# Shaping a nanobody against olivetolic acid cyclase

The target is olivetolic acid cyclase, an enzyme of cannabinoid biosynthesis in Cannabis sativa, and the binder is a nanobody of 113 residues.

Target sequence: MAVKHLIVLKFKDEITEAQKEEFFKTYVNLVNIIPAMKDVYWGKDVTQKNKEEGYTHIVEVTFESVETIQDYIIHPAHVGFGDVYRSFWEKLLIFDYTPRK

Starting design: DVQLVESGGGLVQPGGSLRLSCAASESLSNLLMIAWYRQGPGEQRELVAVITLTLITKYADSVKGRFTISRDNAKNMVYLLMSNLRPEDTAVYYCNRFYQGPWGQGTQVTVSS

Structure prediction before any mutation:
């Protein structure tokens, strides 16, 4: 059963637009490195209905199962991405769900 | 496909310095994170240093304070400046995209008196 991995994030105020572009391009490229990752999309909040919470961006990744998320979590490229970029975000909100109609 | 070609290795005495070069076949602005790795005799390849497009750097503990990674996007070059070299730094050094192949031939660094 496919699982959607959502990451909603707020960047620290000092992070530039160029650095945000690098962040997302680098994250998206993990799909070429980590076999568990299927499809990656990201975007900026266009309606800002929750702007008081400060979150501005979202990432969506598809996994084949909850178990393959663990493969991604421990993968050296994912760990290394975190080591380089964890200082960019002020806070994250993560949801993993199985899509239903 | 992108090619990254390493050069600048050689024989150096302990305490010496050496600068490795990595020439990219296409614009570095397309190559996000670039890393130097090394592989000693009978060892597995290990990450040494990484640099991002916006110049964020990270280093293995074993080389921190002695090695400096840099990139010159205008010249499509990435460099590894190695200072205060030790015999345990002896290895074939590889430049590549972060945790991606294929690997080049590398450049041999030998630290010996």
């Amino acid at each position: 059963m496919a699982v959607k991995h959502l990451i909603v994030l707020k960047f620290k105020d000092e992070i530039t637009e160029a650095q945000k572009e690098e962040f997302f391009k680098t994250y998206v490229n993990l799909v070429n490195i980590i076999p568990a990752m299927k499809d990656v999309y990201w975007g900026k909040d266009v309606t800002q209905k929750n702007k008081e919470e400060g979150y501005t961006h979202i990432v969506e990744v598809t996994f084949e199962s909850v178990e393959t998320i663990q493969d991604y979590i421990i993968h050296p490229a994912h760990v290394g991405f975190g080591d380089v970029y964890r200082s960019f975000w002020e806070k994250l909100l993560i949801f993993d769900y199985t899509p239903r109609k | 496909d992108v090619q990254l070609v390493e050069s600048g290795g050689g024989l150096v005495q302990p305490g010496g310095s050496l600068r490795l070069s990595c020439a990219a076949s296409e614009s570095l602005s397309n190559l996000l994170m670039i890393a130097w790795y090394r592989q000693g005799p009978g060892e597995q390849r290990e990450l040494v240093a990484v640099i991002t497009l916006t110049l964020i750097t990270k280093y293995a503990d074993s080389v921190k304070g002695r090695f400096t990674i840099s990139r010159d996007n205008a010249k499509n070059m990435v460099y590894l400046l190695m200072s205060n070299l030790r015999p345990e730094d002896t290895a074939v050094y590889y430049c590549n995209r972060f945790y991606q192949g294929p690997w080049g031939q590398g450049t041999q660094v030998t630290v010996s008196s």

Residues are numbered sequentially along each chain, rather than by an antibody scheme. All structures and effects here come from a structure prediction model, and real binding may differ.

The starting design sets its three binding loops against a helical surface of the target. In CDR1, L32 lies against the target's K25, and M33 against its T26 and V84. In CDR2, T52, T54 and the backbone of L53 all hydrogen-bond to the target's E22, and T54 also touches Q19. Further along, I56 meets the target's F88, while K58 touches V84 and bonds to the backbone of D83. In CDR3, F98 and Y99 cover the target's P76, A77 and G80, and Q100 bonds to its N29 and touches its I33.

Each trial swaps one or two binder residues in the best design so far and is compared with that design.

## Trial 1: M33D and L53Y

With M33D in CDR1 and L53Y in CDR2, computed binding goes down. The binder's methionine lay against the target's T26 and V84. Aspartate gives up both for contact and a hydrogen bond with Y85, and brings a negative charge close to the target's negative E22. Y53 keeps the backbone bond to E22, while the binder's Q100 loses its bond to N29. Charge repulsion is a plausible cause, but the two swaps cannot be judged separately.

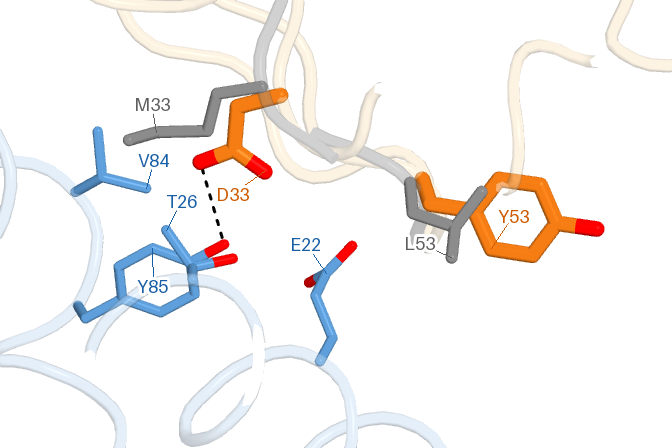
M33D and L53Y near the target's E22, T26, V84 and Y85, with old side chains in gray, new ones in orange and target residues in blue. The close-ups each come from a single predicted structure, whose polar contacts are dashed; the text goes by what most predictions agree on, which may be fewer bonds.

## Trial 2: T54R

T54R, in CDR2, ranks far worse. Threonine touched the target's Q19 and E22, bonding to E22 through both side chain and backbone. Arginine might seem a natural partner for a glutamate, but the model cannot place this variant reliably, so there are no new contacts to read. Its long, charged side chain may simply not fit here.

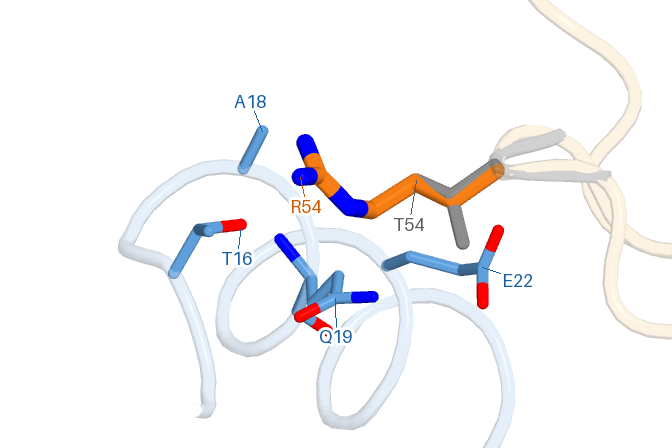
T54R, laid onto the earlier design's pose, with the target's T16, A18, Q19 and E22.

## Trial 3: L32H

Predicted binding is weaker with L32H in CDR1. Histidine rests against the target's K25 just as leucine did, so its polar ring earns no new bond. Over in CDR3, the binder's Q100 loses its hydrogen bond to N29, which may mean that the ring shifts how the nanobody sits.

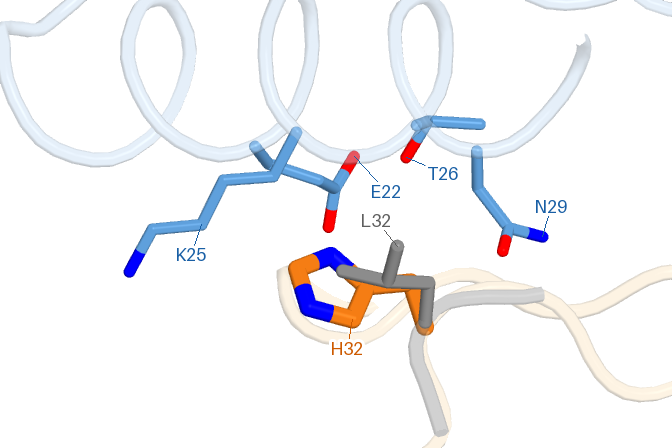
L32H with the target's E22, K25, T26 and N29.

## Trial 4: M33P and I56F

Combining M33P in CDR1 with I56F in CDR2 has a negative predicted effect. Proline keeps the target's T26 but trades V84 for Y85, and phenylalanine meets F88 as isoleucine did. The binder's V50, K58 and F98 even gain contacts, so the contacts do not explain the decline. Proline may constrain the loop, or the ring may fit less well than isoleucine.

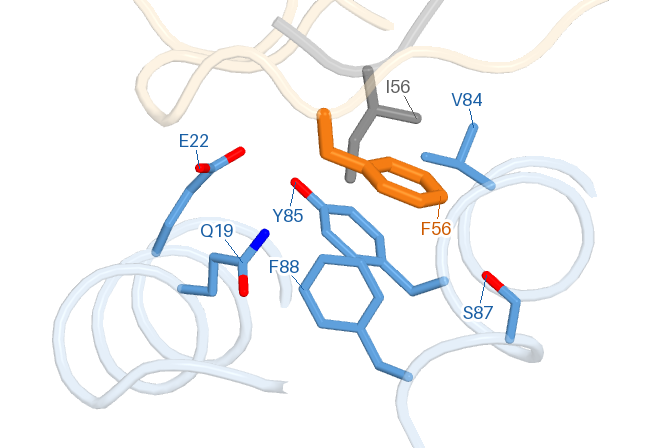
I56F with the target's Q19, E22, V84, Y85, S87 and F88.

## Trial 5: L32T and T52N

The design with L32T in CDR1 and T52N in CDR2 is predicted to bind better. Where leucine touched only the target's K25, threonine also reaches E22 and hydrogen-bonds to T26. Asparagine keeps position 52's bond to E22 and adds contact with the target's V84 and Y85. The binder's N30 gains a backbone bond to K25, although T54 lets go of E22.

Both new side chains are compact and polar, which may let them settle close to the helices, but this trial cannot divide the credit. Both swaps are carried forward.

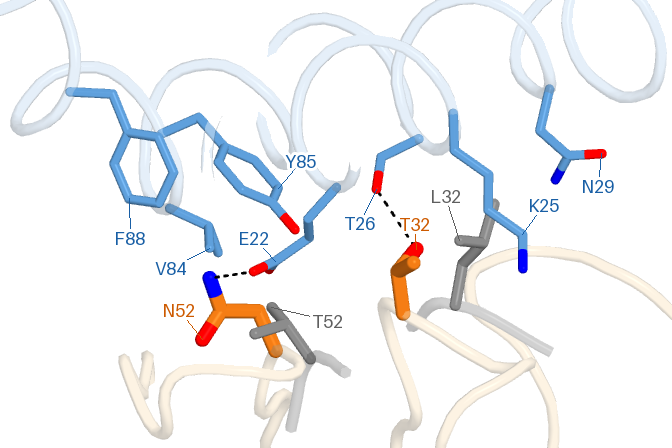
T52N and L32T with the target's E22, K25, T26, N29, V84, Y85 and F88.

## Trial 6: I56H

I56H ranks worse than the best design so far, in which the binder's isoleucine touches both V84 and F88 of the target. Histidine keeps F88 and bonds to S87, and the binder's T54 regains a bond to E22, but the V84 contact goes. The added hydrogen bonds apparently do not repay the loss of a nonpolar side chain against a nonpolar patch.

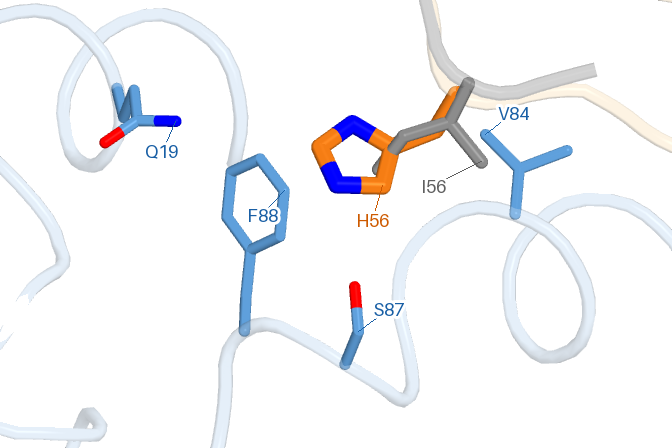
I56H with the target's Q19, V84, S87 and F88.

## Trial 7: T54W

Computed binding goes down with T54W. At this stage the binder's threonine touches only the target's Q19. Tryptophan spreads over A18, Q19, E22 and F88 and bonds to E22, while the binder's K58 gains a salt bridge with D83. The only loss is the bond from the binder's N52 to E22, so the contacts do not readily explain the result. The large, rigid ring may be awkward to accommodate.

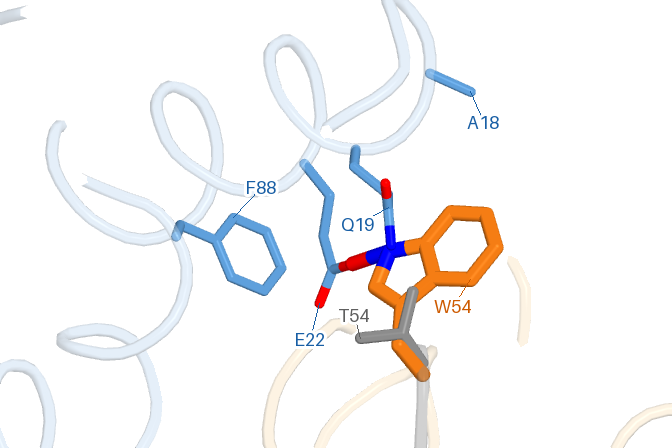
T54W with the target's A18, Q19, E22 and F88.

## Trial 8: N52T

N52T restores the starting residue, and predicted binding is weaker. Threonine still bonds to the target's E22, and the binder's T54 recovers its own bonds there. However, position 52 no longer reaches the target's V84 and Y85, and the binder also loses M33's contact with Y85 and N30's backbone bond to K25.

This reversal isolates one swap from trial 5. Asparagine contributes in its own right, probably through its reach toward V84 and Y85.

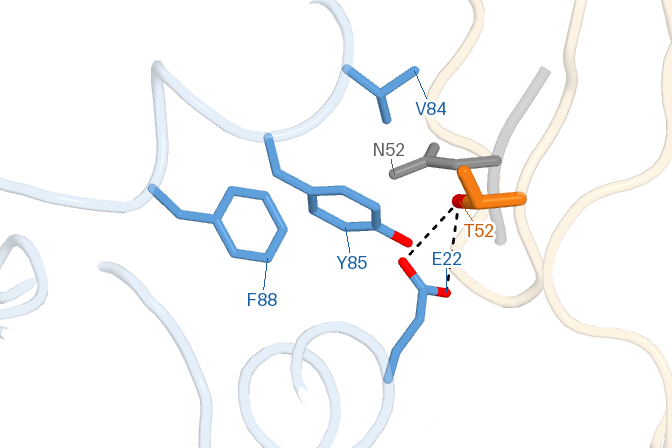
N52T with the target's E22, V84, Y85 and F88.

## Trial 9: Q100D

The predicted effect of Q100D, in CDR3, is negative. Glutamine bonded to the target's N29 and touched its I33, and aspartate keeps only the I33 contact. Being one carbon shorter and lacking a side-chain hydrogen-bond donor, it probably cannot make the same link. That bond also disappeared in trials 1 and 3, both of which ranked worse.

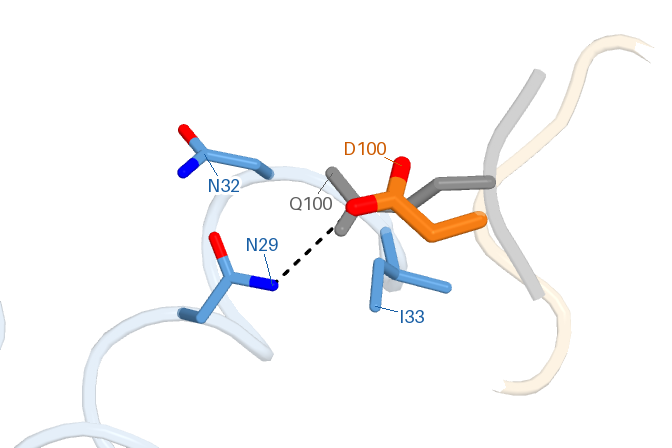
Q100D with the target's N29, N32 and I33.

## Trial 10: L53A

With L53A, the design is predicted to bind worse. The binder's leucine both touched the target's E22 and bonded to it through the backbone. Alanine keeps the touch but loses the bond, and the binder's T32 shifts its packing from E22 to T26. Alanine has the same backbone atoms, so the larger side chain may help by holding the loop in position.

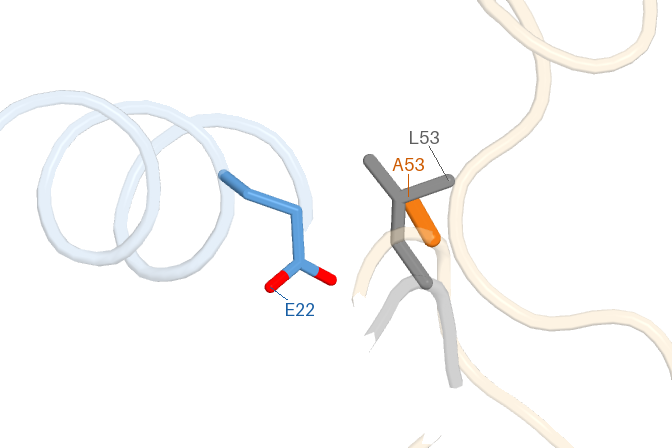
L53A with the target's E22.

## Trial 11: T32I and I56V

Together, T32I and I56V rank far worse, and the model finds no dependable arrangement for the complex. Isoleucine lacks the hydroxyl that threonine could offer the target's T26, while valine has one carbon fewer to lay against its V84 and F88. Either swap, or both, could be responsible.

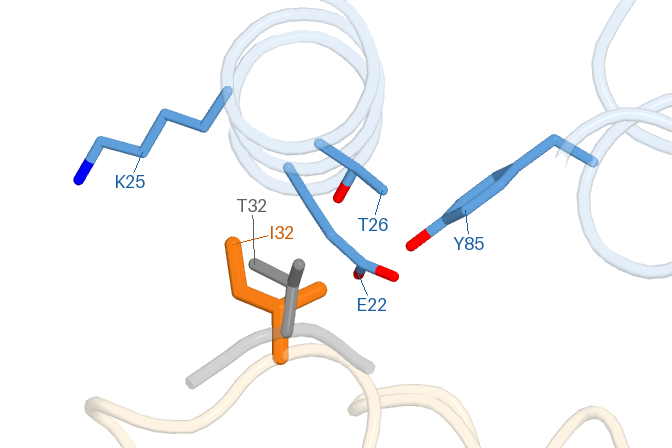
T32I with the target's E22, K25, T26 and Y85.

## Trial 12: I56S

Computed binding goes down sharply with I56S, and again the binder's placement is too uncertain to interpret. Serine is small and polar, a poor substitute for the isoleucine that covered the target's V84 and F88. Taken with the histidine result, this suggests that the position needs nonpolar bulk.

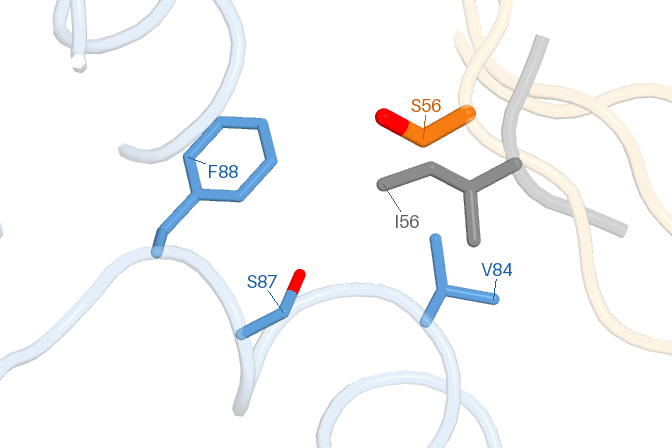
I56S with the target's V84, S87 and F88.

## Trial 13: N30R

N30R, in CDR1, leaves predicted binding about the same. The binder's asparagine and its arginine replacement both bond to the target's K25 through the backbone, which probably explains why the side chain matters little. The best design so far keeps N30.

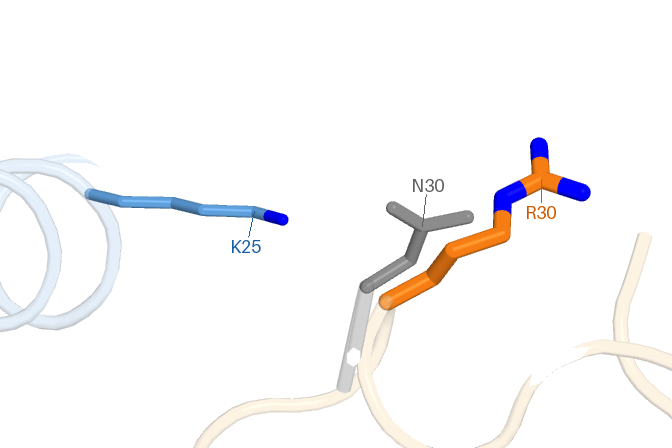
N30R with the target's K25.

## Trial 14: T54Q

Predicted binding is stronger with T54Q. Threonine only touched the target's Q19, whereas glutamine hydrogen-bonds to both Q19 and E22 and also reaches F88. Around it, the binder's K58 forms a salt bridge with D83, M33 reaches F81, and N52 bonds to the backbone of V84. In exchange, the binder's N52 and L53 lose their bonds to E22, and I56 leaves F88.

Tryptophan also reached E22 and F88 and brought the salt bridge, yet ranked worse. Glutamine's advantage may be a slim, flexible, neutral side chain that bonds to both Q19 and E22. The swap is carried forward.

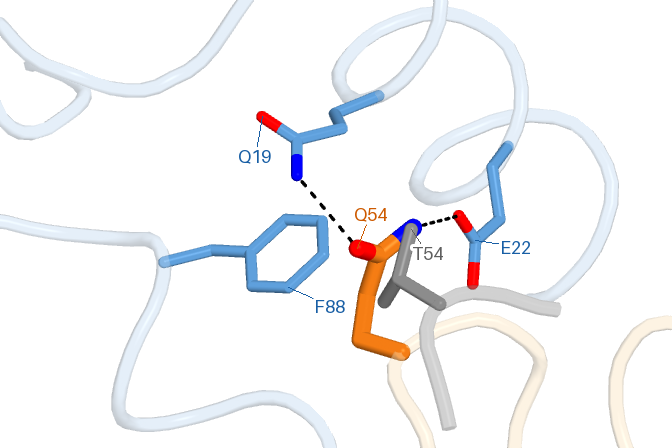
T54Q with the target's Q19, E22 and F88.

## Trial 15: T32L

Returning to the starting leucine with T32L has a strongly negative predicted effect. Threonine touched the target's E22 and bonded to T26, while leucine meets only K25. The binder loses N30's backbone bond to K25, M33's contact with F81 and N52's bond to V84, and gains in CDR2 evidently do not compensate.

This tests the other swap from trial 5 alone. Neither leucine nor histidine makes the T26 bond, so threonine's small size and hydroxyl seem to be what this site favors.

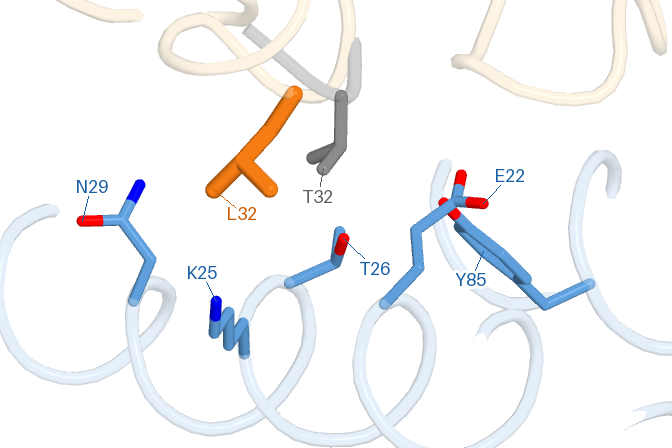
T32L with the target's E22, K25, T26, N29 and Y85.

## Trial 16: F98Y

With F98Y in CDR3, computed binding goes up. Tyrosine keeps the ring's contacts with the target's A77 and G80 and adds hydrogen bonds to the backbone at A77 and F81. The binder's L53 regains its backbone bond to E22, while M33 leaves F81 and N52 loses its bond to V84. The added hydroxyl probably helps by supplying bonds without disturbing the ring's fit. This swap is carried forward too.

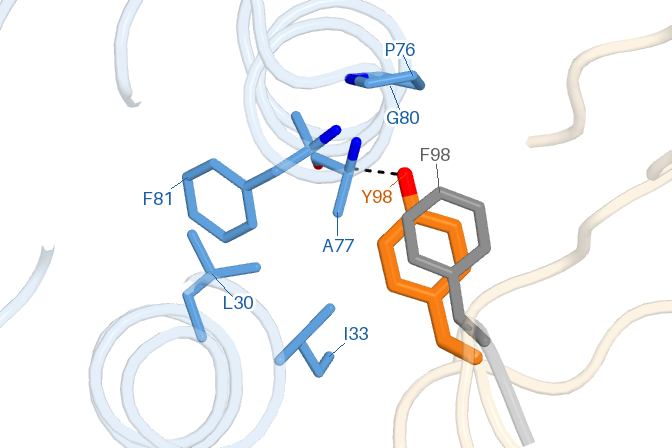
F98Y with the target's L30, I33, P76, A77, G80 and F81.

## Trial 17: N52F and Q54I

The pair N52F and Q54I is predicted to bind far worse, and the model cannot settle on a trustworthy complex. Phenylalanine brings a large ring to where asparagine met the target's V84 and Y85. Isoleucine cannot make glutamine's side-chain bonds to Q19 and E22. Crowding and lost bonds are both plausible causes, and the trial does not separate them.

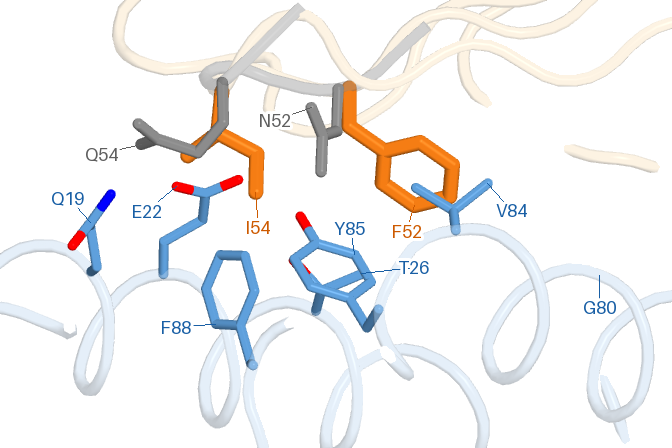
Q54I and N52F, laid onto the earlier design's pose, with the target's Q19, E22, T26, G80, V84, Y85 and F88.

## What this target wants from a binder

The best design overall comes from trial 16 and carries L32T, T52N, T54Q and F98Y. It ranks far better than the start, and its interface is predicted with confidence.

Final design: DVQLVESGGGLVQPGGSLRLSCAASESLSNLTMIAWYRQGPGEQRELVAVINLQLITKYADSVKGRFTISRDNAKNMVYLLMSNLRPEDTAVYYCNRYYQGPWGQGTQVTVSS

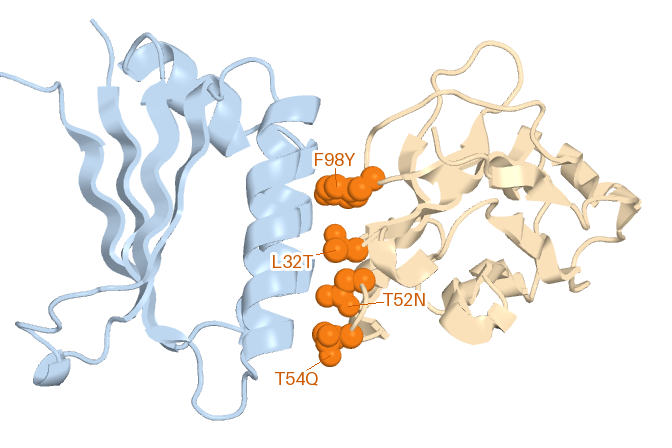
The whole final complex, with the target in pale blue, the binder in pale orange and the side chains that differ from the start as orange spheres.

Against the target's polar Q19, E22, K25 and T26, the predictions favor neutral hydrogen-bonding side chains of the right length: threonine at binder position 32 and glutamine at 54. Leucine at 53 is preferred to alanine, and the binder's N30 contributes through its backbone and tolerates arginine.

Around the target's V84 and Y85, they favor asparagine at binder position 52 and nonpolar isoleucine at 56. The binder's M33 and K58 also stay, the latter pairing with the target's D83, though neither was swapped alone. In CDR3, they favor tyrosine at 98, lying over the target's A77 and G80 and bonding to its backbone, and glutamine at 100 to reach its N29. The untested Y99 covers the target's I33, P76 and A77.

The predictions disfavor leucine or histidine at binder position 32, arginine or tryptophan at 54, serine or histidine at 56, and aspartate at 100. A negative charge near the target's E22 is also suspect, though it appeared only in a paired swap. Extra contact alone does not ensure stronger predicted binding: the favored swaps keep a close fit while adding hydrogen bonds to particular partners.